Mutating a minibinder against UPF0225 protein FO059_15815

The target is UPF0225 protein FO059_15815 from Actinomycetota, or possibly one domain of it: MDDQSPLDASAPCPCGFGPAYGECCGRFLGAAGGEPTAAPTAEKLMRSRYTAFVAGDAGHLLRTWHPDTRPRSLTLDPEVQWTRLTVLATTGGGLLEQTGTVEFVAQYRTRGPDGSLQRGRQHEHSRFVRVGGEWVYLDAEPSAS

Its site combines a loop of mixed charged and nonpolar residues with neighbouring strands that carry aromatic and polar side chains. The starting binder is a 63-residue miniprotein: LSAYLISLIRRILRVYGVRDPRNVRIFDEPKMVILRLRLSSGEIRFVYIEKDRPGQYYEWDQQ

Predicted complex (target, then binder):
């Protein structure tokens, strides 16, 4: 069975929280080859989902997605290179809570049609809830139009 | 459409093996792009791209 994460367990975790990947998001993605540990807070789940985008781990994303909002399939675009995650704010989402939100900015790079390096950012206010006691991603709050 | 979305659409067409423009319809909505693709098998597939969520695209249950 192939390891689903190419990330080095001893390298800094891509989510930017501080610890090495294996002691950070790797616990939730199953970096050691065992069953993944459930994320204890909405923020830790969100950080693990960001790291799953970095690792190309669509399975983790689908597994942690609320069944009512989950797509039938999900494909990650390898041309998007995620470079930085910044968590701006959270509401709820703690150890004893049933709902929560996380506001974040994820920065990325991609190549334009002419081969030039292009930078961008995703700004999202995500909602999280517990299903069966575990945190899952629900959806993003609508942006103002 | 942004340069990123145009590039992504081209990559999606390569992934699905769709080369003939007559086999593609693009629906550019305020918050997403929807691609209707006719595959070489004749099968019709819908691919969804959220404009505010780079790096991903998905298929959804057909109605």
């Amino acid at each position: 069975m192939d390891d689903q994460s190419p990330l080095d367990a001893s390298a800094p975790c891509p989510c930017g929280f501080g610890p090495a990947y294996g002691e950070c998001c790797g616990r939730f993605l199953g970096a050691a080859g065992g069953e993944p540990t459930a994320a204890p807070t909405a923020e830790k789940l969100m950080r693990s989902r960001y790291t799953a985008f970095v690792a190309g781990d669509a399975g983790h994303l689908l597994r942690t997605w609320h069944p009512d909002t989950r797509p039938r399939s999900l494909t990650l675009d390898p041309e998007v290179q995620w470079t930085r995650l910044t968590v701006l704010a959270t509401t709820g989402g703690g150890l004893l809570e049933q709902t929560g939100t996380v506001e974040f900015v994820a920065q990325y790079r991609t190549r334009g049609p002419d081969g030039s390096l292009q930078r961008g950012r995703q700004h999202e206010h995500s909602r999280f809830v517990r299903v069966g006691g575990e945190w899952v991603y629900l959806d993003a709050e609508p942006s103002a139009s | 459409l942004s340069a990123y979305l145009i590039s992504l659409i081209r990559r999606i067409l390569r992934v699905y093996g769709v080369r003939d423009p007559r086999n593609v319809r693009i629906f550019d909505e305020p918050k997403m792009v929807i691609l209707r693709l006719r595959l070489s098998s004749g099968e019709i597939r819908f691919v969804y791209i959220e404009k505010d969520r780079p790096g991903q695209y998905y298929e959804w249950d057909q109605q």

Binder residues 53 to 61 form a loop that runs along the site, pairing its backbone with the target's between Arg72 and Asp77. The binder's first helix meets target Asp77, Glu79 and Val80. Every structure and binding effect described here is predicted by computation, not measured. Each mutant is made from the best binder so far, called the parent, and compared with it.

1. Tryptophan in place of Gly55, with serine in place of Tyr57, greatly reduces predicted binding. In the parent, these loop residues form backbone hydrogen bonds with target Asp77 and Thr75 respectively, and the tyrosine also rests against Thr75. The mutant cannot be placed reliably on the target. A bulky ring may not fit where two backbones approach closely, though removing the tyrosine could also matter.

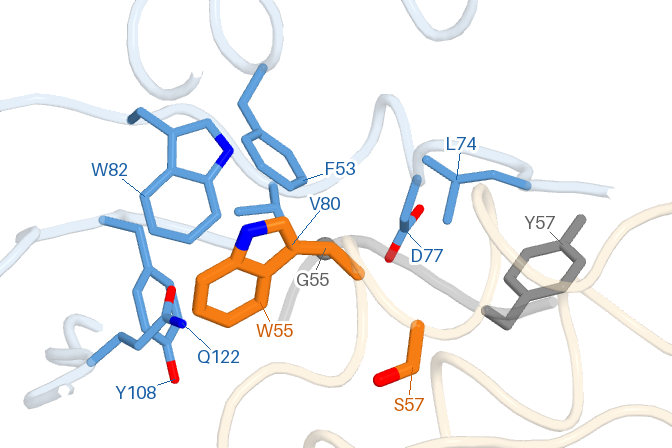
Tryptophan in place of Gly55 and serine in place of Tyr57, overlaid on the parent's pose, with old side chains gray, new ones orange and target residues, including Asp77 and Trp82, blue. Throughout, dashed lines are the polar contacts of just the one model drawn; only those that persist from model to model count as bonds in the text.

2. With glutamine in place of Lys31 and histidine in place of Tyr57, predicted affinity falls sharply. Lys31, in another binder loop, only grazes target Pro142 and Ser143, whereas Tyr57 lies against target Thr75. No dependable complex emerges. The smaller, more polar histidine is the likelier cause, but its effect is not isolated.

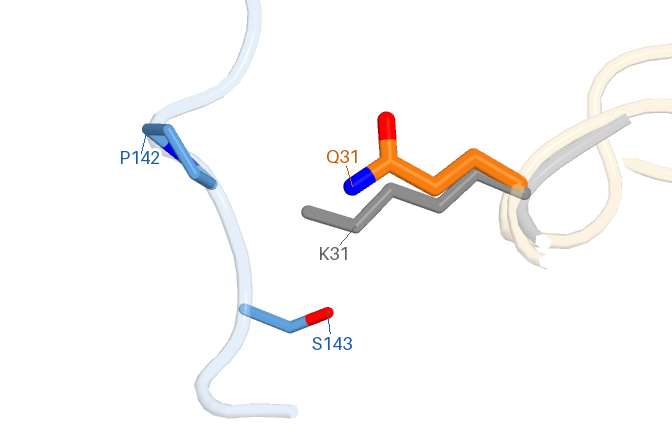
Glutamine in place of Lys31, overlaid on the parent's pose near target Pro142 and Ser143.

3. Computed against the parent, serine in place of Gly55 with asparagine in place of Asp61 is strongly negative for binding. Asparagine lacks the charge that Asp61 uses in its salt bridge to target Arg72, and even serine may crowd the backbone pairing with target Asp77. The mutant's position is uncertain, leaving both explanations open.

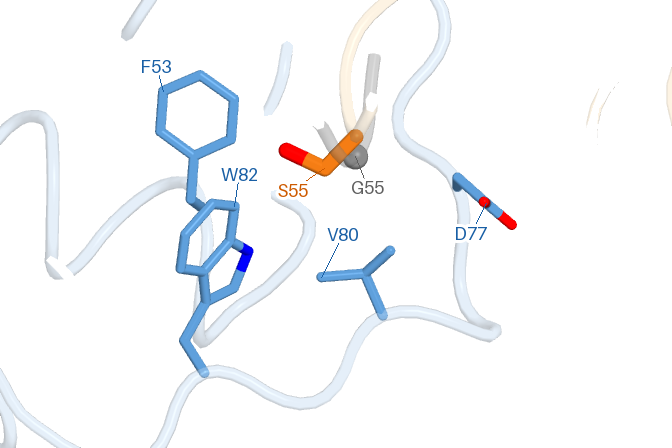
Serine in place of Gly55, overlaid on the parent's pose near target Asp77 and Trp82.

4. Methionine in place of both Pro54 and Tyr58 greatly weakens modelled binding. Pro54 nestles against target Trp82, Tyr108 and Gln122, while Tyr58 covers target Pro71 and Leu74. The mutant finds no convincing placement. Methionine is nonpolar but flexible, so ring shape or rigidity may matter at one or both positions.

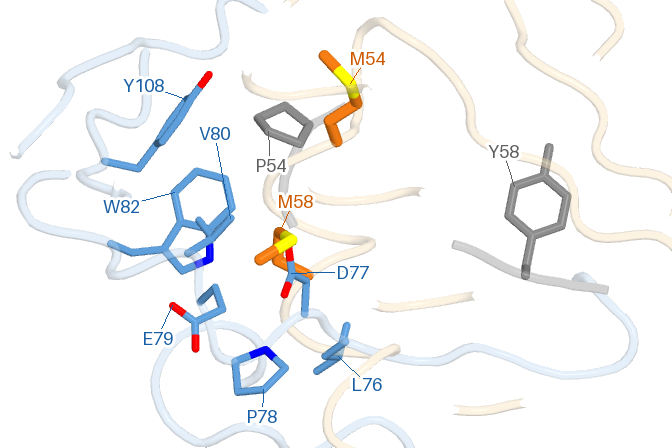
Methionine in place of Pro54 and Tyr58, overlaid on the parent's pose with target Leu76, Trp82 and Tyr108.

5. With valine in place of Ser7, asparagine in place of Arg53, phenylalanine in place of Tyr58 and glutamate in place of Trp60, expected affinity is far lower. In the parent, Arg53 forms a salt bridge with target Glu124 and a hydrogen bond with target Tyr137, and Trp60 lies across target Thr69, Arg70 and Pro71. Losing that charge or that broad ring could hurt, but without a reliable complex the four mutations cannot be disentangled.

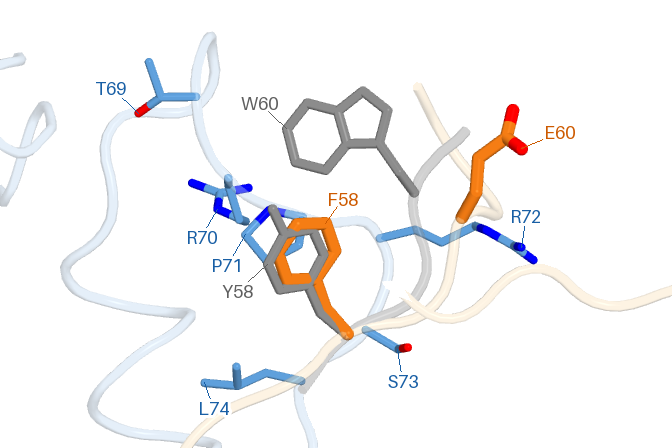
Glutamate in place of Trp60 and phenylalanine in place of Tyr58, overlaid on the parent's pose along target Thr69 to Leu74.

6. Compared with the parent, serine in place of Asp52 with phenylalanine in place of Tyr58 is positive for predicted binding. Phe58 keeps the contacts with target Pro71 and Leu74, and Ser52, like the aspartate, only brushes target Gln122. Elsewhere, binder Ala3 now meets target Pro113. A ring without a hydroxyl may suit its nonpolar neighbours better, or removing the loop's charge at 52 may help. Both mutations pass into the new parent.

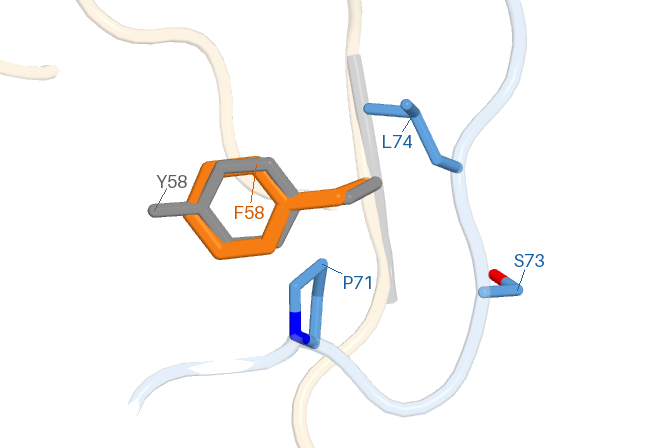
Phenylalanine in place of Tyr58, with target Pro71, Ser73 and Leu74.

7. Glycine in place of Tyr4, with threonine in place of Arg53, sharply reduces computed binding. Tyr4, on the first helix, hydrogen-bonds to target Asp77 and touches target Val80. Glycine offers no side chain and tends to loosen helices, while short, neutral threonine cannot replace the salt bridge to target Glu124. Either loss may explain why no clear binding mode appears.

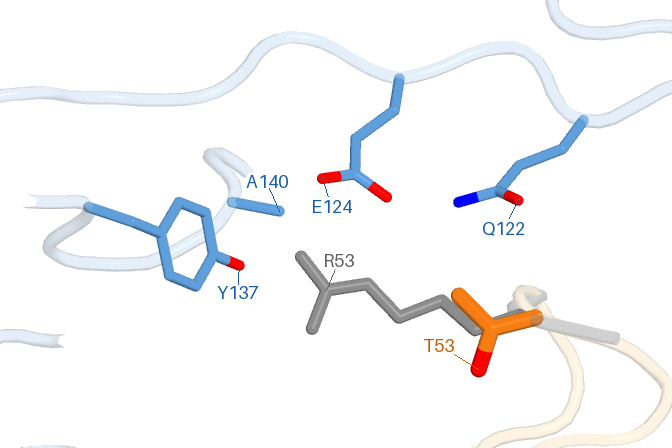
Threonine in place of Arg53, overlaid on the parent's pose near target Glu124 and Tyr137.

8. With phenylalanine in place of Gln56, aspartate in place of Tyr57, tyrosine in place of Glu59 and threonine in place of Trp60, predicted affinity drops steeply. The parent's Gln56 sits against target Phe53 and Leu74. Its Glu59 pairs with the backbone of target Arg72 and Ser73 and forms a salt bridge to that arginine. Rewriting so much of the loop leaves the complex unresolved, with no single cause identifiable.

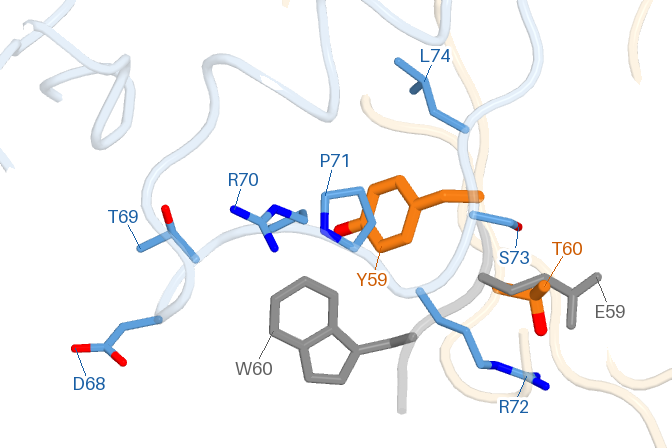
Tyrosine in place of Glu59 and threonine in place of Trp60, overlaid on the parent's pose along target Asp68 to Leu74.

9. Modelled against the parent, asparagine in place of Gly55 with aspartate in place of Trp60 is very unfavorable for binding. The mutant has no trustworthy placement. It adds a side chain beside target Asp77 and removes the ring beside target Pro71. Every replacement of Gly55 so far fits the idea that space there is tight, although each comes with another mutation.

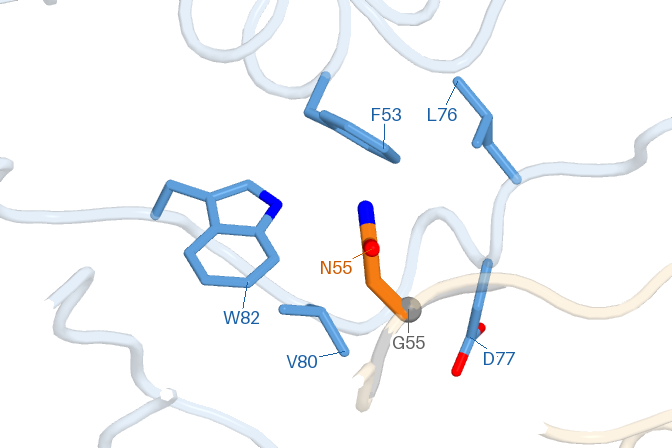
Asparagine in place of Gly55, with target Phe53, Leu76, Asp77 and Trp82.

10. Lysine in place of Arg53, with tyrosine in place of Trp60, does essentially nothing to predicted binding. Lysine preserves the salt bridge to target Glu124 and the hydrogen bond to target Tyr137, suggesting that either long, positive side chain serves. Tyr60 keeps target Pro71 but gives up target Thr69 and Arg70. Neither mutation is adopted from this mutant.

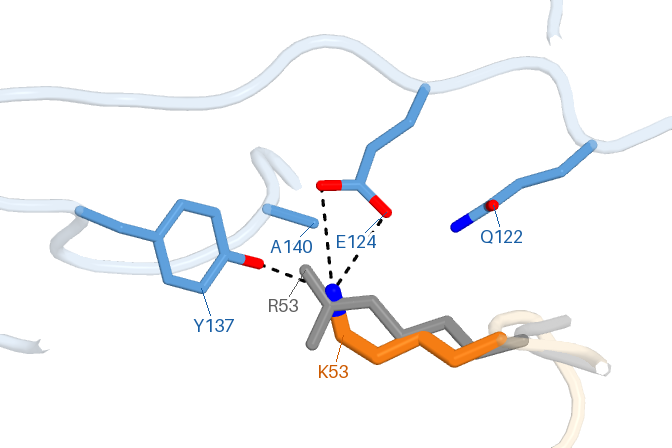
Lysine in place of Arg53, with target Gln122, Glu124 and Tyr137.

11. With serine in place of Arg11 and alanine in place of Pro54, modelled affinity is greatly reduced. Arg11 reaches from the first helix to form a salt bridge with target Asp77 and lean on target Glu79. Serine cannot complement this acidic patch, and alanine offers less surface to target Trp82 and Tyr108. Both may contribute to the mutant's uncertain placement.

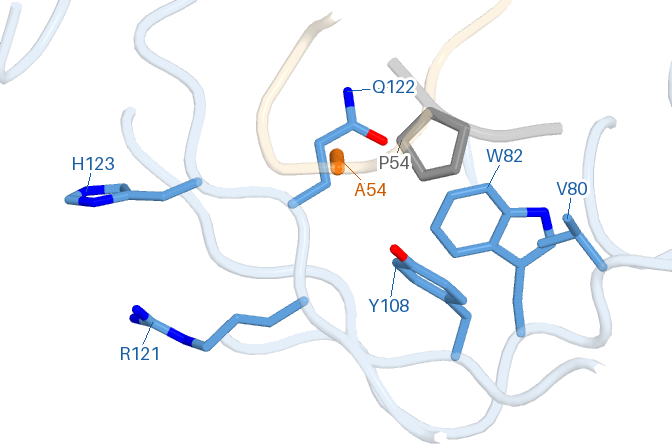
Alanine in place of Pro54, overlaid on the parent's pose near target Trp82, Tyr108 and Gln122.

12. Relative to the parent, lysine in place of Pro54 with glutamine in place of Tyr57 is strongly negative for computed binding. A flexible, charged chain replaces the compact ring beside target Trp82 and Tyr108, and target Thr75 loses its aromatic neighbour. No reliable complex results, which again suggests that at least one of these binder rings matters.

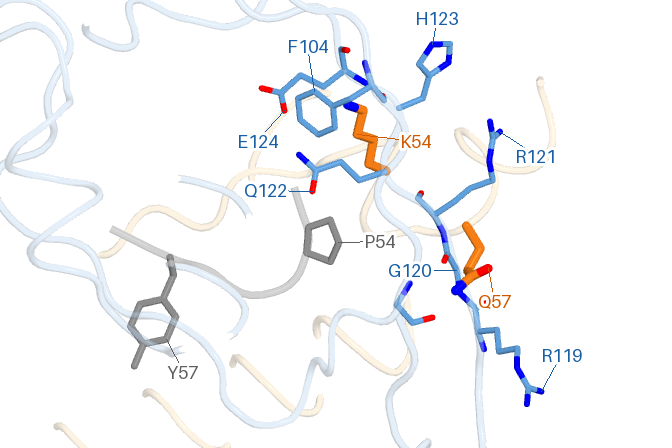
Lysine in place of Pro54 and glutamine in place of Tyr57, overlaid on the parent's pose with target Tyr108, Gln122 and Glu124.

13. Lysine in place of both Arg11 and Glu59, methionine in place of Gln56 and tryptophan in place of Phe58 together greatly weaken predicted binding. Lys11 keeps a positive charge, but Lys59 reverses the one facing target Arg72 and could repel it. Tryptophan may also be too large beside target Pro71 and Leu74. The mutant's geometry is too uncertain to confirm either idea.

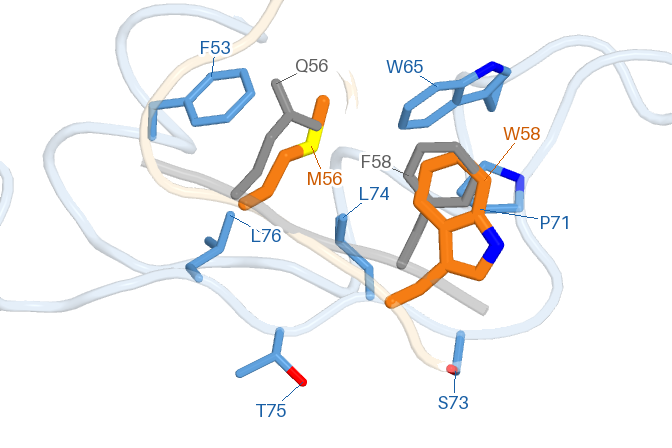
Methionine in place of Gln56 and tryptophan in place of Phe58, with target Phe53, Trp65, Pro71 and Leu74.

14. With arginine in place of Val15, lysine in place of Arg53, glutamate in place of Gln56 and tyrosine in place of Phe58, expected affinity falls a long way. The mutant cannot be positioned with confidence. Lys53 and Tyr58 each fit in earlier complexes, so suspicion falls on the others. Glu56 would bring charge against nonpolar target Phe53 and Leu74. Val15 has no lasting target contact, but arginine there might disturb the binder's first helix.

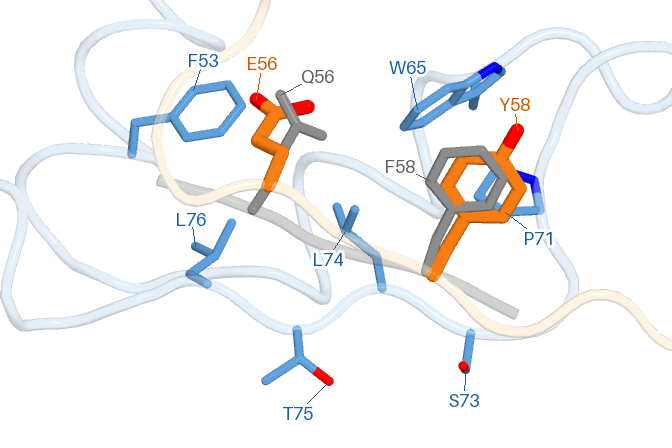
Glutamate in place of Gln56 and tyrosine in place of Phe58, overlaid on the parent's pose near target Phe53, Pro71 and Leu74.

15. Computed against the parent, isoleucine in place of Gln56 with glutamate in place of Asp61 is far worse for binding. Ile56 keeps target Phe53 and Leu74 and adds target Leu76, while binder Arg53 gains packing against target Tyr137. Glu61, however, only skims target Arg72, on which Asp61 rests. These contacts do not explain so large a loss.

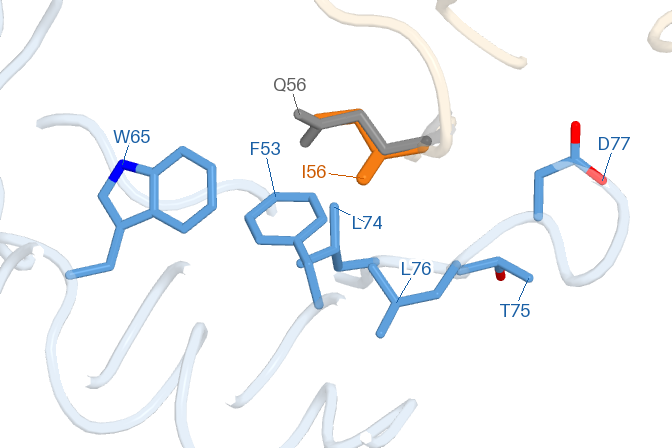
Isoleucine in place of Gln56, with target Phe53, Leu74 and Leu76.

16. Alanine in place of Ser7, methionine in place of Arg10, lysine in place of Glu29 and lysine in place of Arg53 together improve predicted binding. Where Ser7 hardly reaches target Pro113, Ala7 sits against both it and target Gly112. Binder Ile6 now meets that proline too, and Met10 brushes it, while Tyr4 loses target Asp77 and Val80. Lys53 keeps the arginine's partners, and position 29, on the first strand, still makes no stable contact. A less polar helix face plausibly suits the proline, though no mutation is tested alone. All four are carried forward.

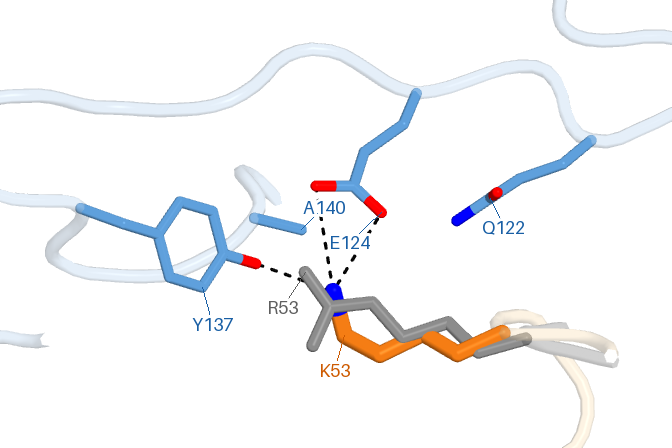
Lysine in place of Arg53, with target Glu124, Tyr137 and Ala140.

17. With glycine in place of Tyr48 and tyrosine in place of Trp60, predicted affinity improves. Position 48, on the binder's third strand, has no persistent target contact before or after. Tyr60 has none either, giving up the tryptophan's hold on target Thr69, Arg70 and Pro71. The contacts do not account for the gain, but this mutant becomes the parent.

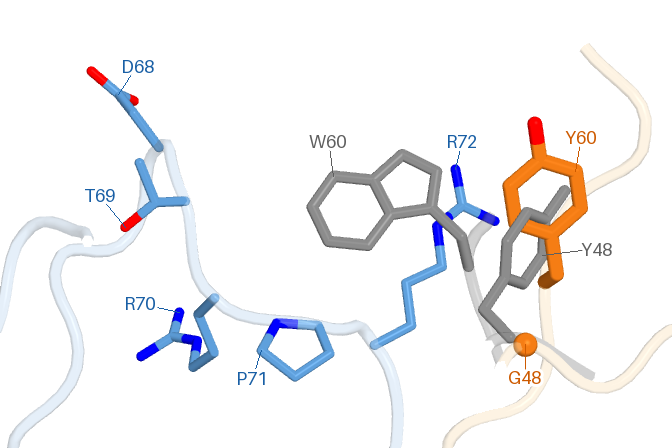
Tyrosine in place of Trp60 and glycine in place of Tyr48, with target Asp68 to Arg72.

18. Set against the parent, isoleucine in place of Pro54 with tryptophan in place of Asp61 is strongly negative for modelled binding. Tryptophan cannot keep the salt bridge to target Arg72, and isoleucine lacks the backbone constraint that may seat Pro54 against target Trp82 and Tyr108. No credible bound arrangement appears, and the parent is kept.

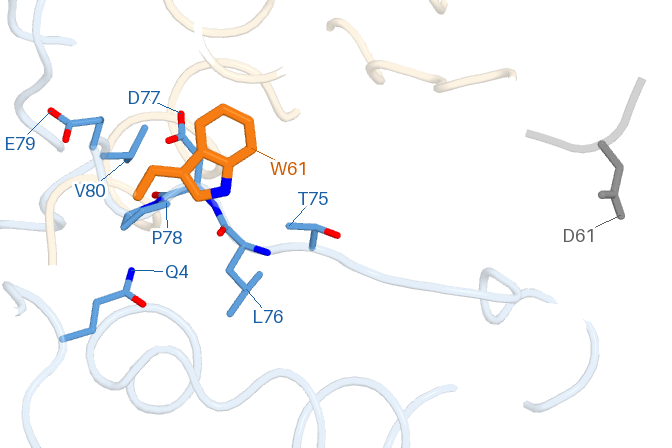
Tryptophan in place of Asp61, overlaid on the parent's pose with target Gln4 and Thr75 to Val80.

The best design is mutant 17, which also inherits the mutations of mutants 6 and 16 and is predicted to bind far better than the start, with a confidently modelled interface: LSAYLIALIMRILRVYGVRDPRNVRIFDKPKMVILRLRLSSGEIRFVGIEKSKPGQYFEYDQQ

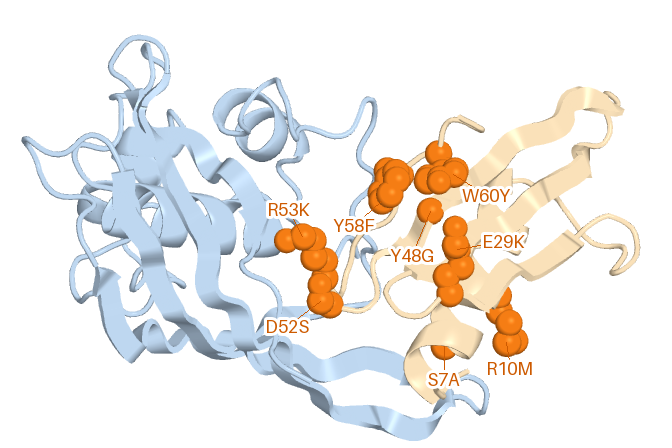
The final complex, with the target pale blue, the binder pale orange and side chains that differ from the start as orange spheres.

For this target, the predictions favor a binder loop whose backbone pairs with target Thr75 and Asp77 and hydrogen-bonds to target Ser73 and Gln122. Along that loop, they favor a long, positive side chain at 53 for target Glu124 and Tyr137, proline at 54 against target Trp82 and Tyr108, and glycine at 55. The best design continues with Gln56 against target Phe53 and Leu74, Tyr57 over target Thr75, Phe58 on target Pro71 and acidic Asp61 facing target Arg72. Tryptophan at 60 appears dispensable.

On the first helix, the predictions favor nonpolar residues at 3, 6, 7 and 10 around target Pro113. Beside them, Leu8 rests on target Asp77, while Arg11 pairs with that acid's charge and hydrogen-bonds to the backbone of target Arg111.

The predictions argue against removing the positive charge at 53, or replacing binder Arg11, Pro54, Gly55, Gln56, Tyr57, Glu59 or Asp61. Every mutant that does so has far weaker predicted binding, although each carries several mutations, so the needs of any single position remain an inference.